# Mutating a minibinder against a Hymenobacter DUF2314 domain-containing protein

The target was a DUF2314 domain-containing protein from Hymenobacter.

Target sequence: MFLKTTSLLPRVLLAGSLLLSNCSSAPDDKVERAGEPTIYNVEAEDPEMQMAMKQGKATFPQFMAAIAQPDSTITNPAIKVPYEQDGQTEFLWLTDPTIEHGTLYGIIGNKPEYTNQVKEGDKVVIDTTLMADWNYVQHNRLIGGYTVKLLRNRMSAEERADFDESTGWDFGQ

Starting binder: MDDWDFDDFLRRARERAERLAGSGRDPADALGQLIFQYVLGYGPRPLTKAQRERIKALAREVRRQ

The predicted pose of the binder on its target:
């Protein structure tokens, strides 16, 4: 409890990245990596994120229809799934979805930054009652991705433009 | 500090793109997913302009093959 110093933190603004950098709130991003937004995606305190996830859940049948049949115009299908560990929730995007005997599977698409329940490249069952978002790319446009689009809209205009060029995708705004 | 994490991300992203190119798959599609996850997957990551330029440079390189 008195260890409640989660906000104490250090700044990397200072030129010397010496003392701290990690654990305690340091200025260096190793620590900020641990304090990244996924740890503090407080759904109760972020109604826009709650709305985006609700939209992802409500529209999930569109995703399932898209992956149920071969369509060469669809790329990068992915599903956002929560992993809870030690009172924290880390959302991961699962790629390469397949449906095998009515069960939906996906591949852990990136190295987790917090959870050790799974690792990049693992094939896992997707619990469709827990998924929070989905997306795919069609004709260079990101379809779905309501949480992605929300977070992108929170960037500055310059950051968004750089991000859009980097992915090569059209986010519709 | 973020330099190590960022450099590691770029290295991993380039390696995956090179691996996919060797398989005949389109590495640009996979790279978009990696970039989106790194930049936005945990909320907007505070990247410097120089870091964003390096991501764009990698993306242009991968698209050229």

The structures and effects on binding described here are a prediction model's estimates, presumably sensible ones, and none was measured.

Mutant 1 had leucine in place of the binder's Lys56, which lay on helix 3 and formed salt bridges with the target's Asp162 and Glu165. By the model, it was much less likely to bind than the starting design. Leucine rested against Asp162 and Ser166, and the binder shifted. An uncharged side chain probably left this acidic patch without a partner it needed.

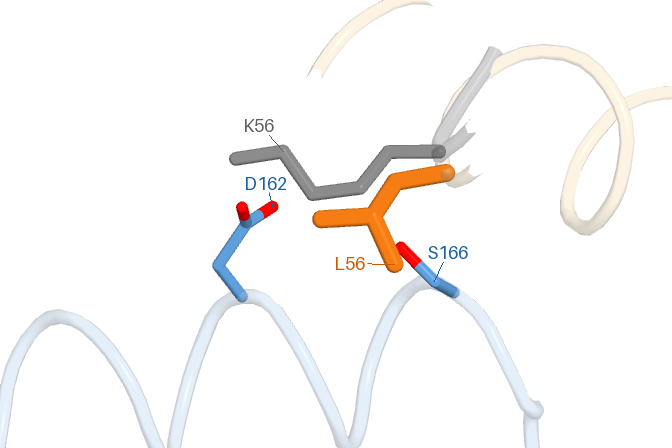
Leucine (orange) in place of Lys56 (gray) beside the target's Asp162 and Ser166 (blue), with the old binder laid onto the new pose. These views use one predicted model apiece and draw its polar contacts as dashes; some don't hold up in repeat predictions, and the text doesn't count them.

Mutant 2 put leucine in place of Ala59, a helix 3 residue lying against the target's Ser166. The predicted chance of binding fell sharply. The model could not place the binder with confidence, so there were no reliable contacts to read, though a lack of room for a larger side chain is plausible.

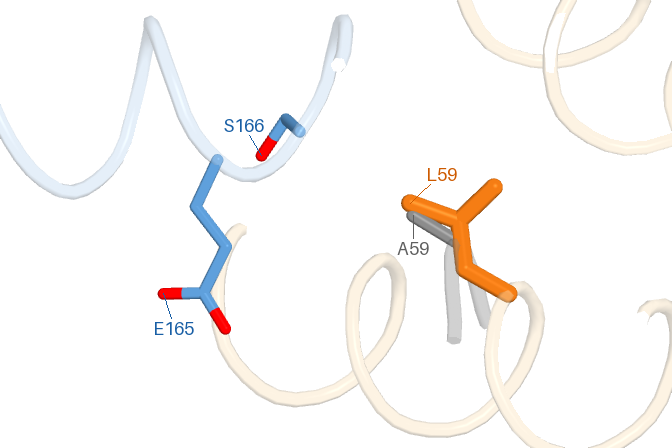
Leucine in place of Ala59, with the target's Glu165 and Ser166.

Mutant 3 had valine in place of Ile35, which rested on the target's Ser166 and Thr167 from helix 2, and asparagine in place of Gly41, a loop residue with no regular contact. The model judged it less likely to bind. Valine only grazed Ser166, while asparagine hydrogen-bonded to the target's Asn110. The binder moved, and its Phe36 and Leu40 each lost some packing. Either shorter reach at 35 or a less flexible loop could have been responsible.

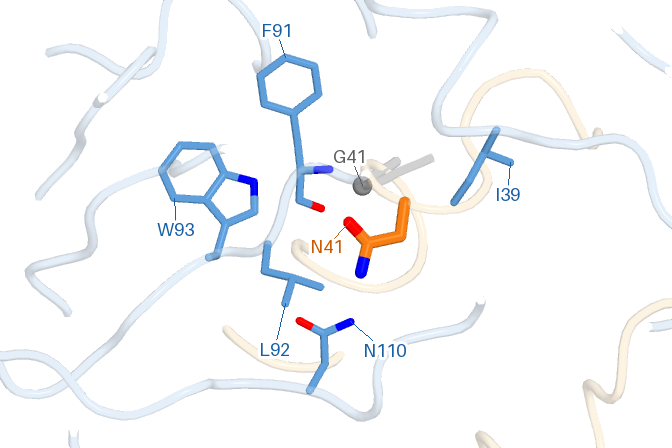
Asparagine in place of Gly41, with the target's Phe91, Leu92, Trp93 and Asn110.

Mutant 4 combined phenylalanine in place of Leu40 with tyrosine in place of Arg60. Leu40, on helix 2, nestled among the target's Leu151, Arg152, Met155 and Phe163, and Arg60, on helix 3, paired with its Glu165. Binding became far less likely, by the model. The new ring reached the target's Val148 but left Arg152, tyrosine found no stable partner, and the binder's Phe36 came off Phe163 as the pose changed. Crowding and the lost salt bridge may both have contributed.

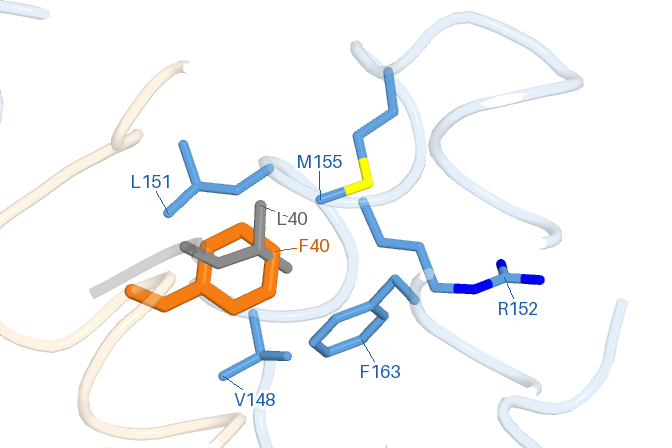
Phenylalanine in place of Leu40, with the target's Val148, Leu151, Arg152, Met155 and Phe163.

Mutant 5 had tryptophan in place of Leu40, in that same largely hydrophobic patch, and serine in place of Tyr42, a loop residue that hydrogen-bonded to the target's Glu90 and lay against Glu113. It was less likely to bind, according to the model. Tryptophan kept the target's Leu151, Met155 and Phe163, but serine only brushed its surroundings, and the binder shifted. Too much bulk at 40 or too little at 42 could account for this.

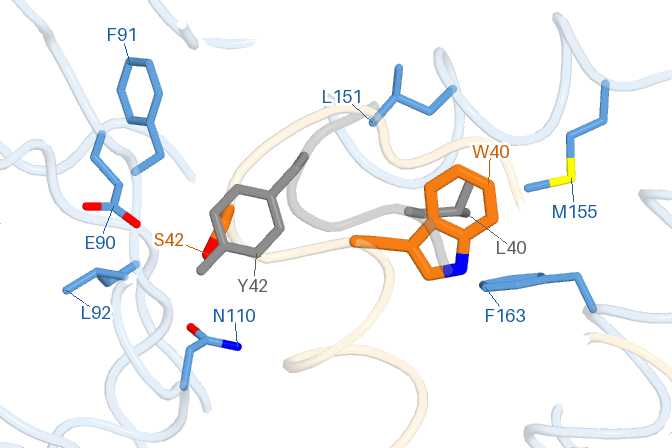
Tryptophan in place of Leu40 and serine in place of Tyr42, with the target's Glu90, Asn110, Leu151, Met155 and Phe163.

Mutant 6 placed arginine where the binder had Asp2, at the start of helix 1 and without a lasting target contact. The model rated binding less likely. Arginine made no lasting contact either, yet the pose moved and the binder's Phe36 left the target's Trp93. Contacts at position 2 did not explain the result.

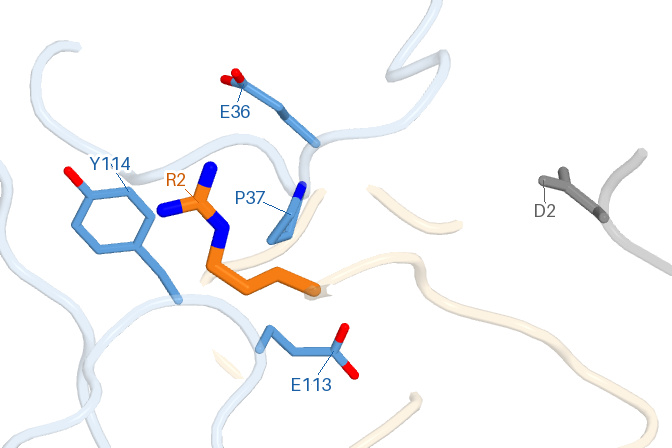
Arginine in place of Asp2, with the target's Glu36, Pro37, Glu113 and Tyr114 and the old binder laid onto the new pose.

Mutant 7 had lysine in place of Arg25, a loop residue with no consistent partner, and methionine in place of Phe36, which sat on helix 2 against the target's Trp93, Val148, Phe163 and Trp169. By the model it was more likely to bind, and it became the best design so far, with both mutations carried forward. Lysine formed a salt bridge with the target's Asp96, methionine kept the first three hydrophobic contacts, and the binder's Gln33 gained a hydrogen bond to the target's Asn76. The new charge pair or methionine's flexible fit may have helped, but neither mutation was tested alone.

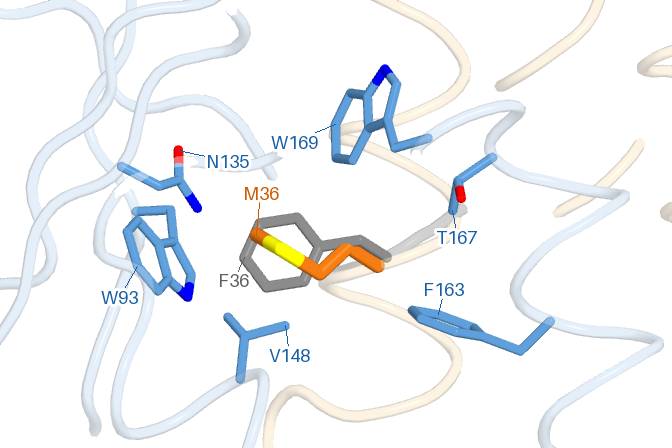
Methionine in place of Phe36, with the target's Trp93, Val148, Phe163 and Trp169.

Mutant 8 introduced asparagine in place of Asp29, a helix 2 residue hydrogen-bonded to the target's Thr75. The model found it about as likely to bind as the best design so far, and it was not kept. Asparagine bonded to both Thr75 and the target's Trp169, while the binder's Lys25 lost its salt bridge. The gain and loss may have balanced.

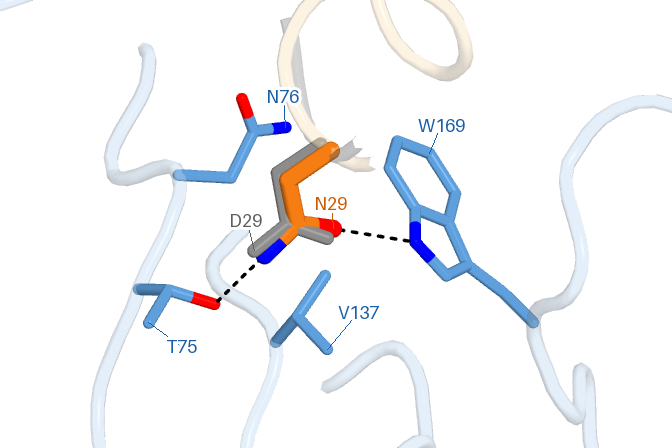
Asparagine in place of Asp29, with the target's Thr75, Asn76 and Trp169.

Mutant 9 had proline in place of Leu40, the binder's contact with the target's Leu151, Arg152, Met155 and Phe163. This made binding much less likely in the model. Proline touched only Met155, the pose changed, and the binder's Tyr42 came away from the target's Glu90. Proline probably filled the patch poorly and, lacking a backbone NH, may also have distorted the end of helix 2.

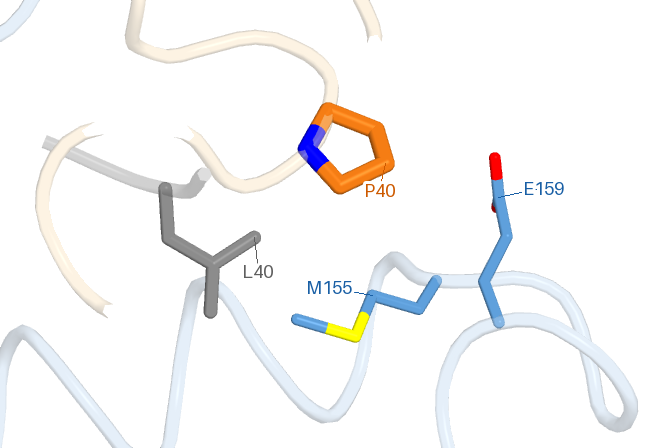
Proline in place of Leu40, with the target's Met155 and Glu159 and the old binder laid onto the new pose.

Mutant 10 carried two helix 2 mutations: alanine in place of Gly32, which just grazed the target's Thr167 and Trp169, and alanine in place of Val39, which rested on its Phe163. The predicted likelihood of binding was about unchanged, so the pair was not adopted. Ala32 packed against both its neighbors and Ala39 still reached Phe163, while the binder's Asp29 lost its hydrogen bond to Thr75. Two small effects, or two opposing ones, would fit.

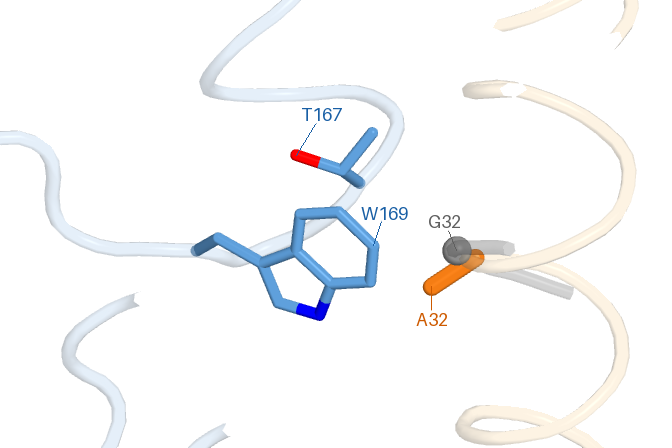
Alanine in place of Gly32, with the target's Thr167 and Trp169.

Mutant 11 put glutamine in place of Arg45, a loop residue salt-bridged to the target's Glu113. The model considered it less likely to bind. Glutamine merely brushed the target's Ser7, and in the shifted pose the binder's Met36, Leu40 and Tyr42 each lost an interaction. The charge pair probably helped hold the loop and its neighbors in position.

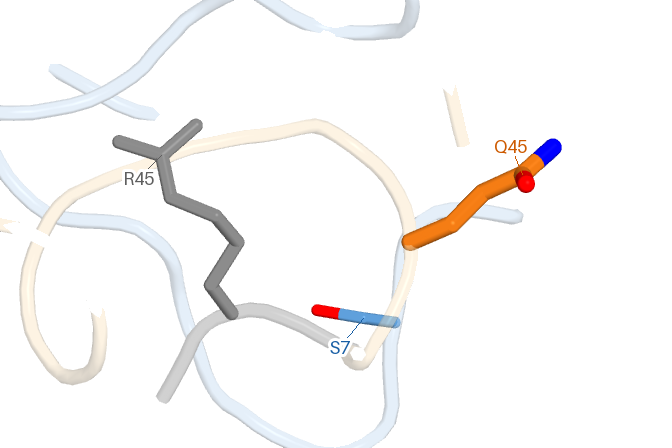
Glutamine in place of Arg45, with the target's Ser7 and the old binder laid onto the new pose.

Mutant 12 had valine in place of Tyr42, which touched the target's Ile39, Glu90 and Glu113, and arginine in place of Ala59, which lay against its Ser166. It came out far less likely to bind, by the model. Valine retained only Glu113, and arginine skimmed the target from Glu165 to Gly168 without forming a salt bridge. The binder moved, pulling its Leu40 and Pro44 off the target's Met155. The result echoed the earlier losses with a smaller residue at 42 and a larger one at 59, without separating the two.

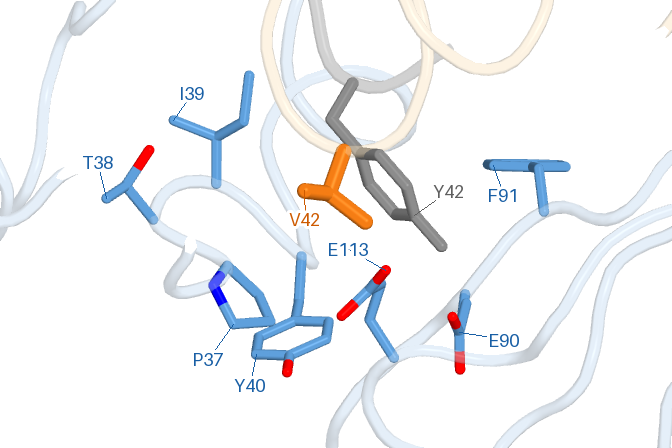
Valine in place of Tyr42, with the target's Ile39, Glu90, Phe91 and Glu113.

Mutant 13 paired threonine in place of Lys56 with glutamine in place of Arg63, both on helix 3. Lys56 had bridged the target's Asp162 and Glu165, and Arg63 had hydrogen-bonded to the backbone of Glu165. The modelled chance of binding dropped. Threonine touched Glu165 with no charge to offer, and glutamine scarcely reached the target. As in mutant 1, removing positive charge from this acidic surface was a likely cause, although here two mutations removed it.

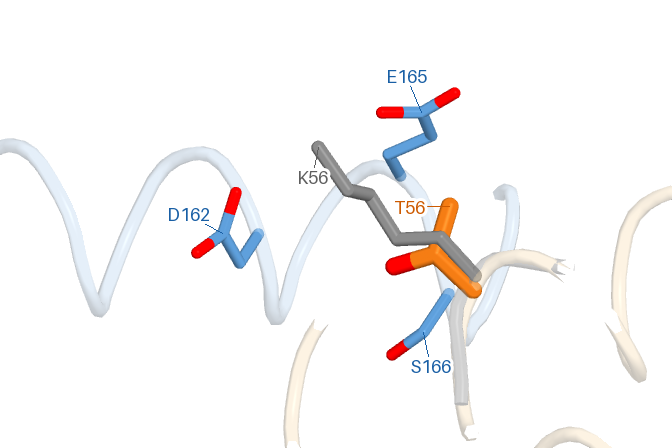
Threonine in place of Lys56, with the target's Asp162, Glu165 and Ser166.

Mutant 14 had phenylalanine in place of both Leu34, on helix 2, and Gly41, in the following loop. Leu34 had lightly touched the target's Gly109 and Asn110, and Gly41 its Glu43. By the model, this binder was less likely to bind. Phe34 remained marginal and Phe41 settled against the target's Glu113, while the binder's Gln33, Ile35 and Met36 each lost a contact. Large rings at these polar edges may have unseated helix 2 for little return.

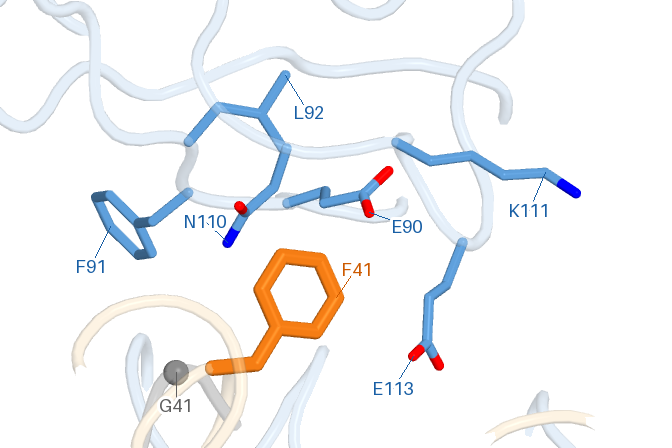
Phenylalanine in place of Gly41, with the target's Glu90, Asn110, Lys111 and Glu113.

Mutant 15 had only alanine in place of Gly32, which made glancing contact with the target's Thr167 and Trp169. The model scored it as more likely to bind, making it the best design so far, and Ala32 was carried forward. The methyl group packed on both residues, although the binder's Asp29 again lost its hydrogen bond to Thr75. Alanine probably filled a small gap and may have steadied the helix. The comparison suggested that shortening Val39 had cancelled this benefit in mutant 10.

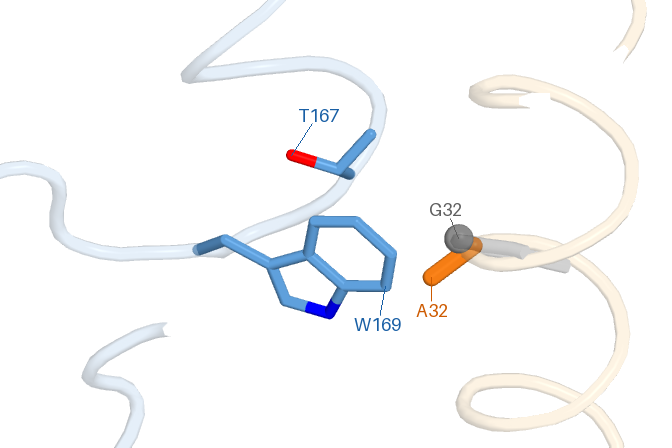
Alanine in place of Gly32, with the target's Thr167 and Trp169.

Mutant 16 had asparagine in place of Asp29, which now touched the target's Thr75 and made a backbone hydrogen bond to Asn76, and valine in place of Ile35, which lay on its Ser166 and Thr167. Binding was predicted to be less likely. Asparagine added a hydrogen bond to the target's Trp169, but valine hardly reached the surface, and the binder's Met36 left Trp93. Since Asn29 had been neutral in an earlier design, the shorter side chain at 35 was the likelier cause.

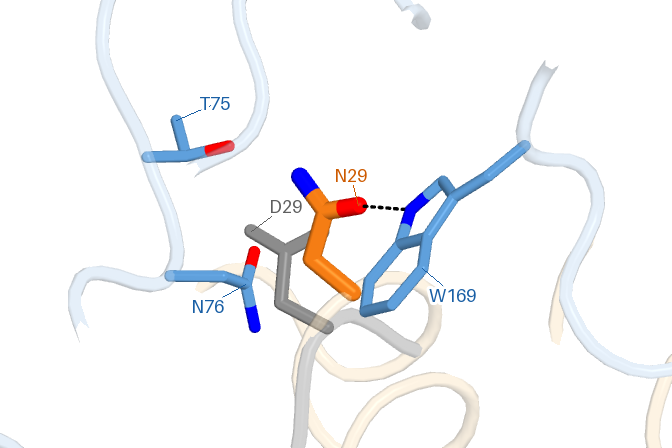
Asparagine in place of Asp29, with the target's Thr75, Asn76 and Trp169.

Mutant 17 put arginine in place of Leu40, amid the target's Leu151, Arg152, Met155 and Phe163. The model made it much less likely to bind. Arginine left the patch for the target's Ile39 and a salt bridge with Glu113, and the binder shifted. The patch presumably could not accept a charge, and the new bridge did not make up for leaving it unfilled.

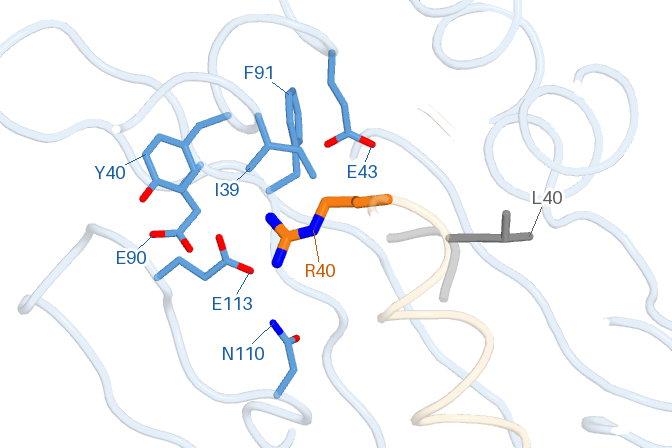
Arginine in place of Leu40, with the target's Ile39, Glu90 and Glu113.

Mutant 18 combined asparagine in place of Asp29, beside the target's Thr75 and Asn76, with aspartate in place of Pro44, a loop residue resting on its Leu151 and Met155. This pair was less likely to bind, in the model's estimate. Asparagine hydrogen-bonded to the target's Thr75 and Trp169, while aspartate gave up the hydrophobic contacts for a salt bridge with its Arg33. Losing proline's packing and rigidity was the more plausible cause, given the earlier neutral result for Asn29.

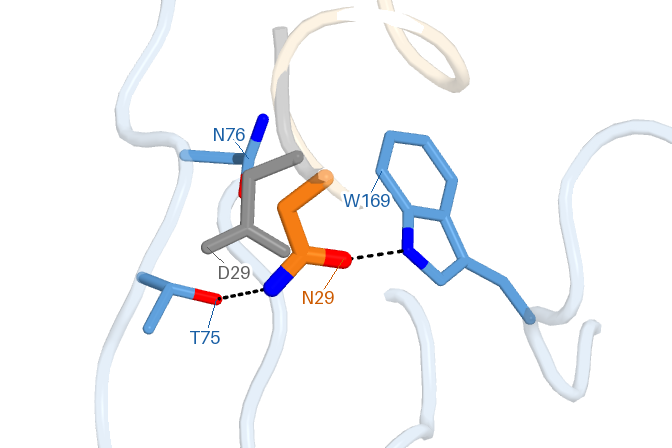
Asparagine in place of Asp29, with the target's Thr75, Asn76 and Trp169.

Mutant 19 had asparagine in place of Asp29, again beside the target's Thr75 and Asn76, and phenylalanine in place of Gln37, which lay on helix 2 against its Trp93 and Asn110. By the model it was about as likely to bind as the best design so far, which was retained. The ring extended to the target's Ala78, Thr95 and Gly109, and asparagine bonded to Thr75, Asn76 and Trp169. However, the binder's Arg16 lost its hydrogen bond to Gly109 and salt bridge with Glu120, perhaps offsetting those gains.

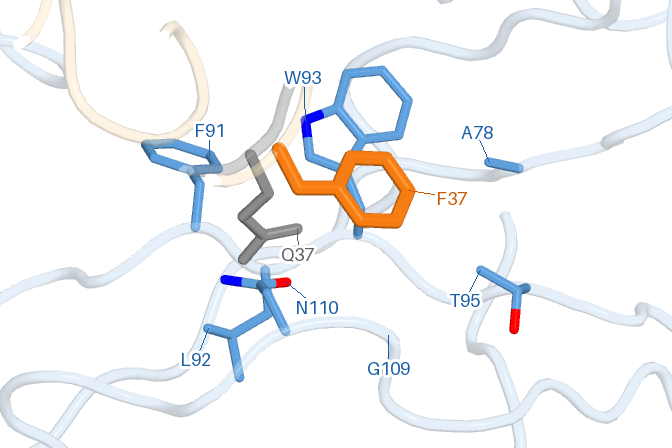
Phenylalanine in place of Gln37, with the target's Ala78, Trp93, Thr95, Gly109 and Asn110.

The best design overall was mutant 15, with lysine in place of Arg25, alanine in place of Gly32 and methionine in place of Phe36. The model was confident of its interface and found it more likely to bind than the starting design.

Final binder: MDDWDFDDFLRRARERAERLAGSGKDPADALAQLIMQYVLGYGPRPLTKAQRERIKALAREVRRQ

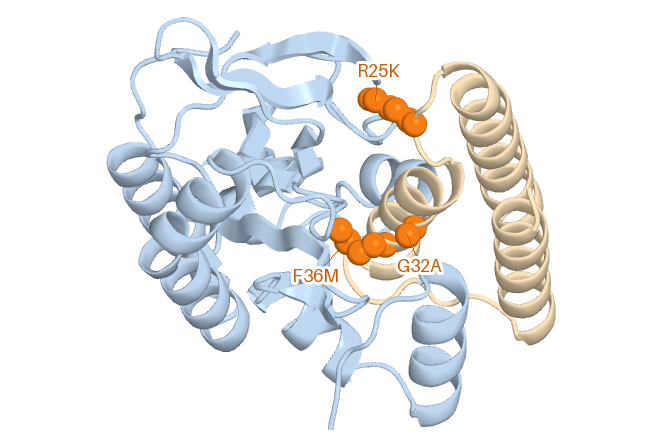
The final complex, with the target in pale blue, the binder in pale orange and the side chains that differ from the start as orange spheres.

The predictions favored a closely fitted hydrophobic face on helix 2. Ala32 met the target's Thr167 and Trp169, and Met36, adopted together with Lys25, lay among its Trp93, Val148, Phe163 and Trp169. Leucine at 40 covered the target's Leu151, Met155 and Phe163, and every mutant replacing it fared worse. The binder's Ile35, Val39 and Pro44 also seemed worth keeping, though they were changed only alongside other residues.

Around that core, the predictions favored positive charges facing the target's acidic residues, most clearly Lys56 at Asp162 and Glu165, and Arg45 at Glu113. They also leaned toward tyrosine at 42 to reach the target's Glu90, glycine at 41 and a small residue at 59. Position 29 tolerated asparagine, and 37 accepted phenylalanine alongside it, without a predicted gain. The changes to avoid, by the model, were proline, charge and probably large rings at 40, bulk at 59, and giving up established packing or salt bridges for new contacts at the edge.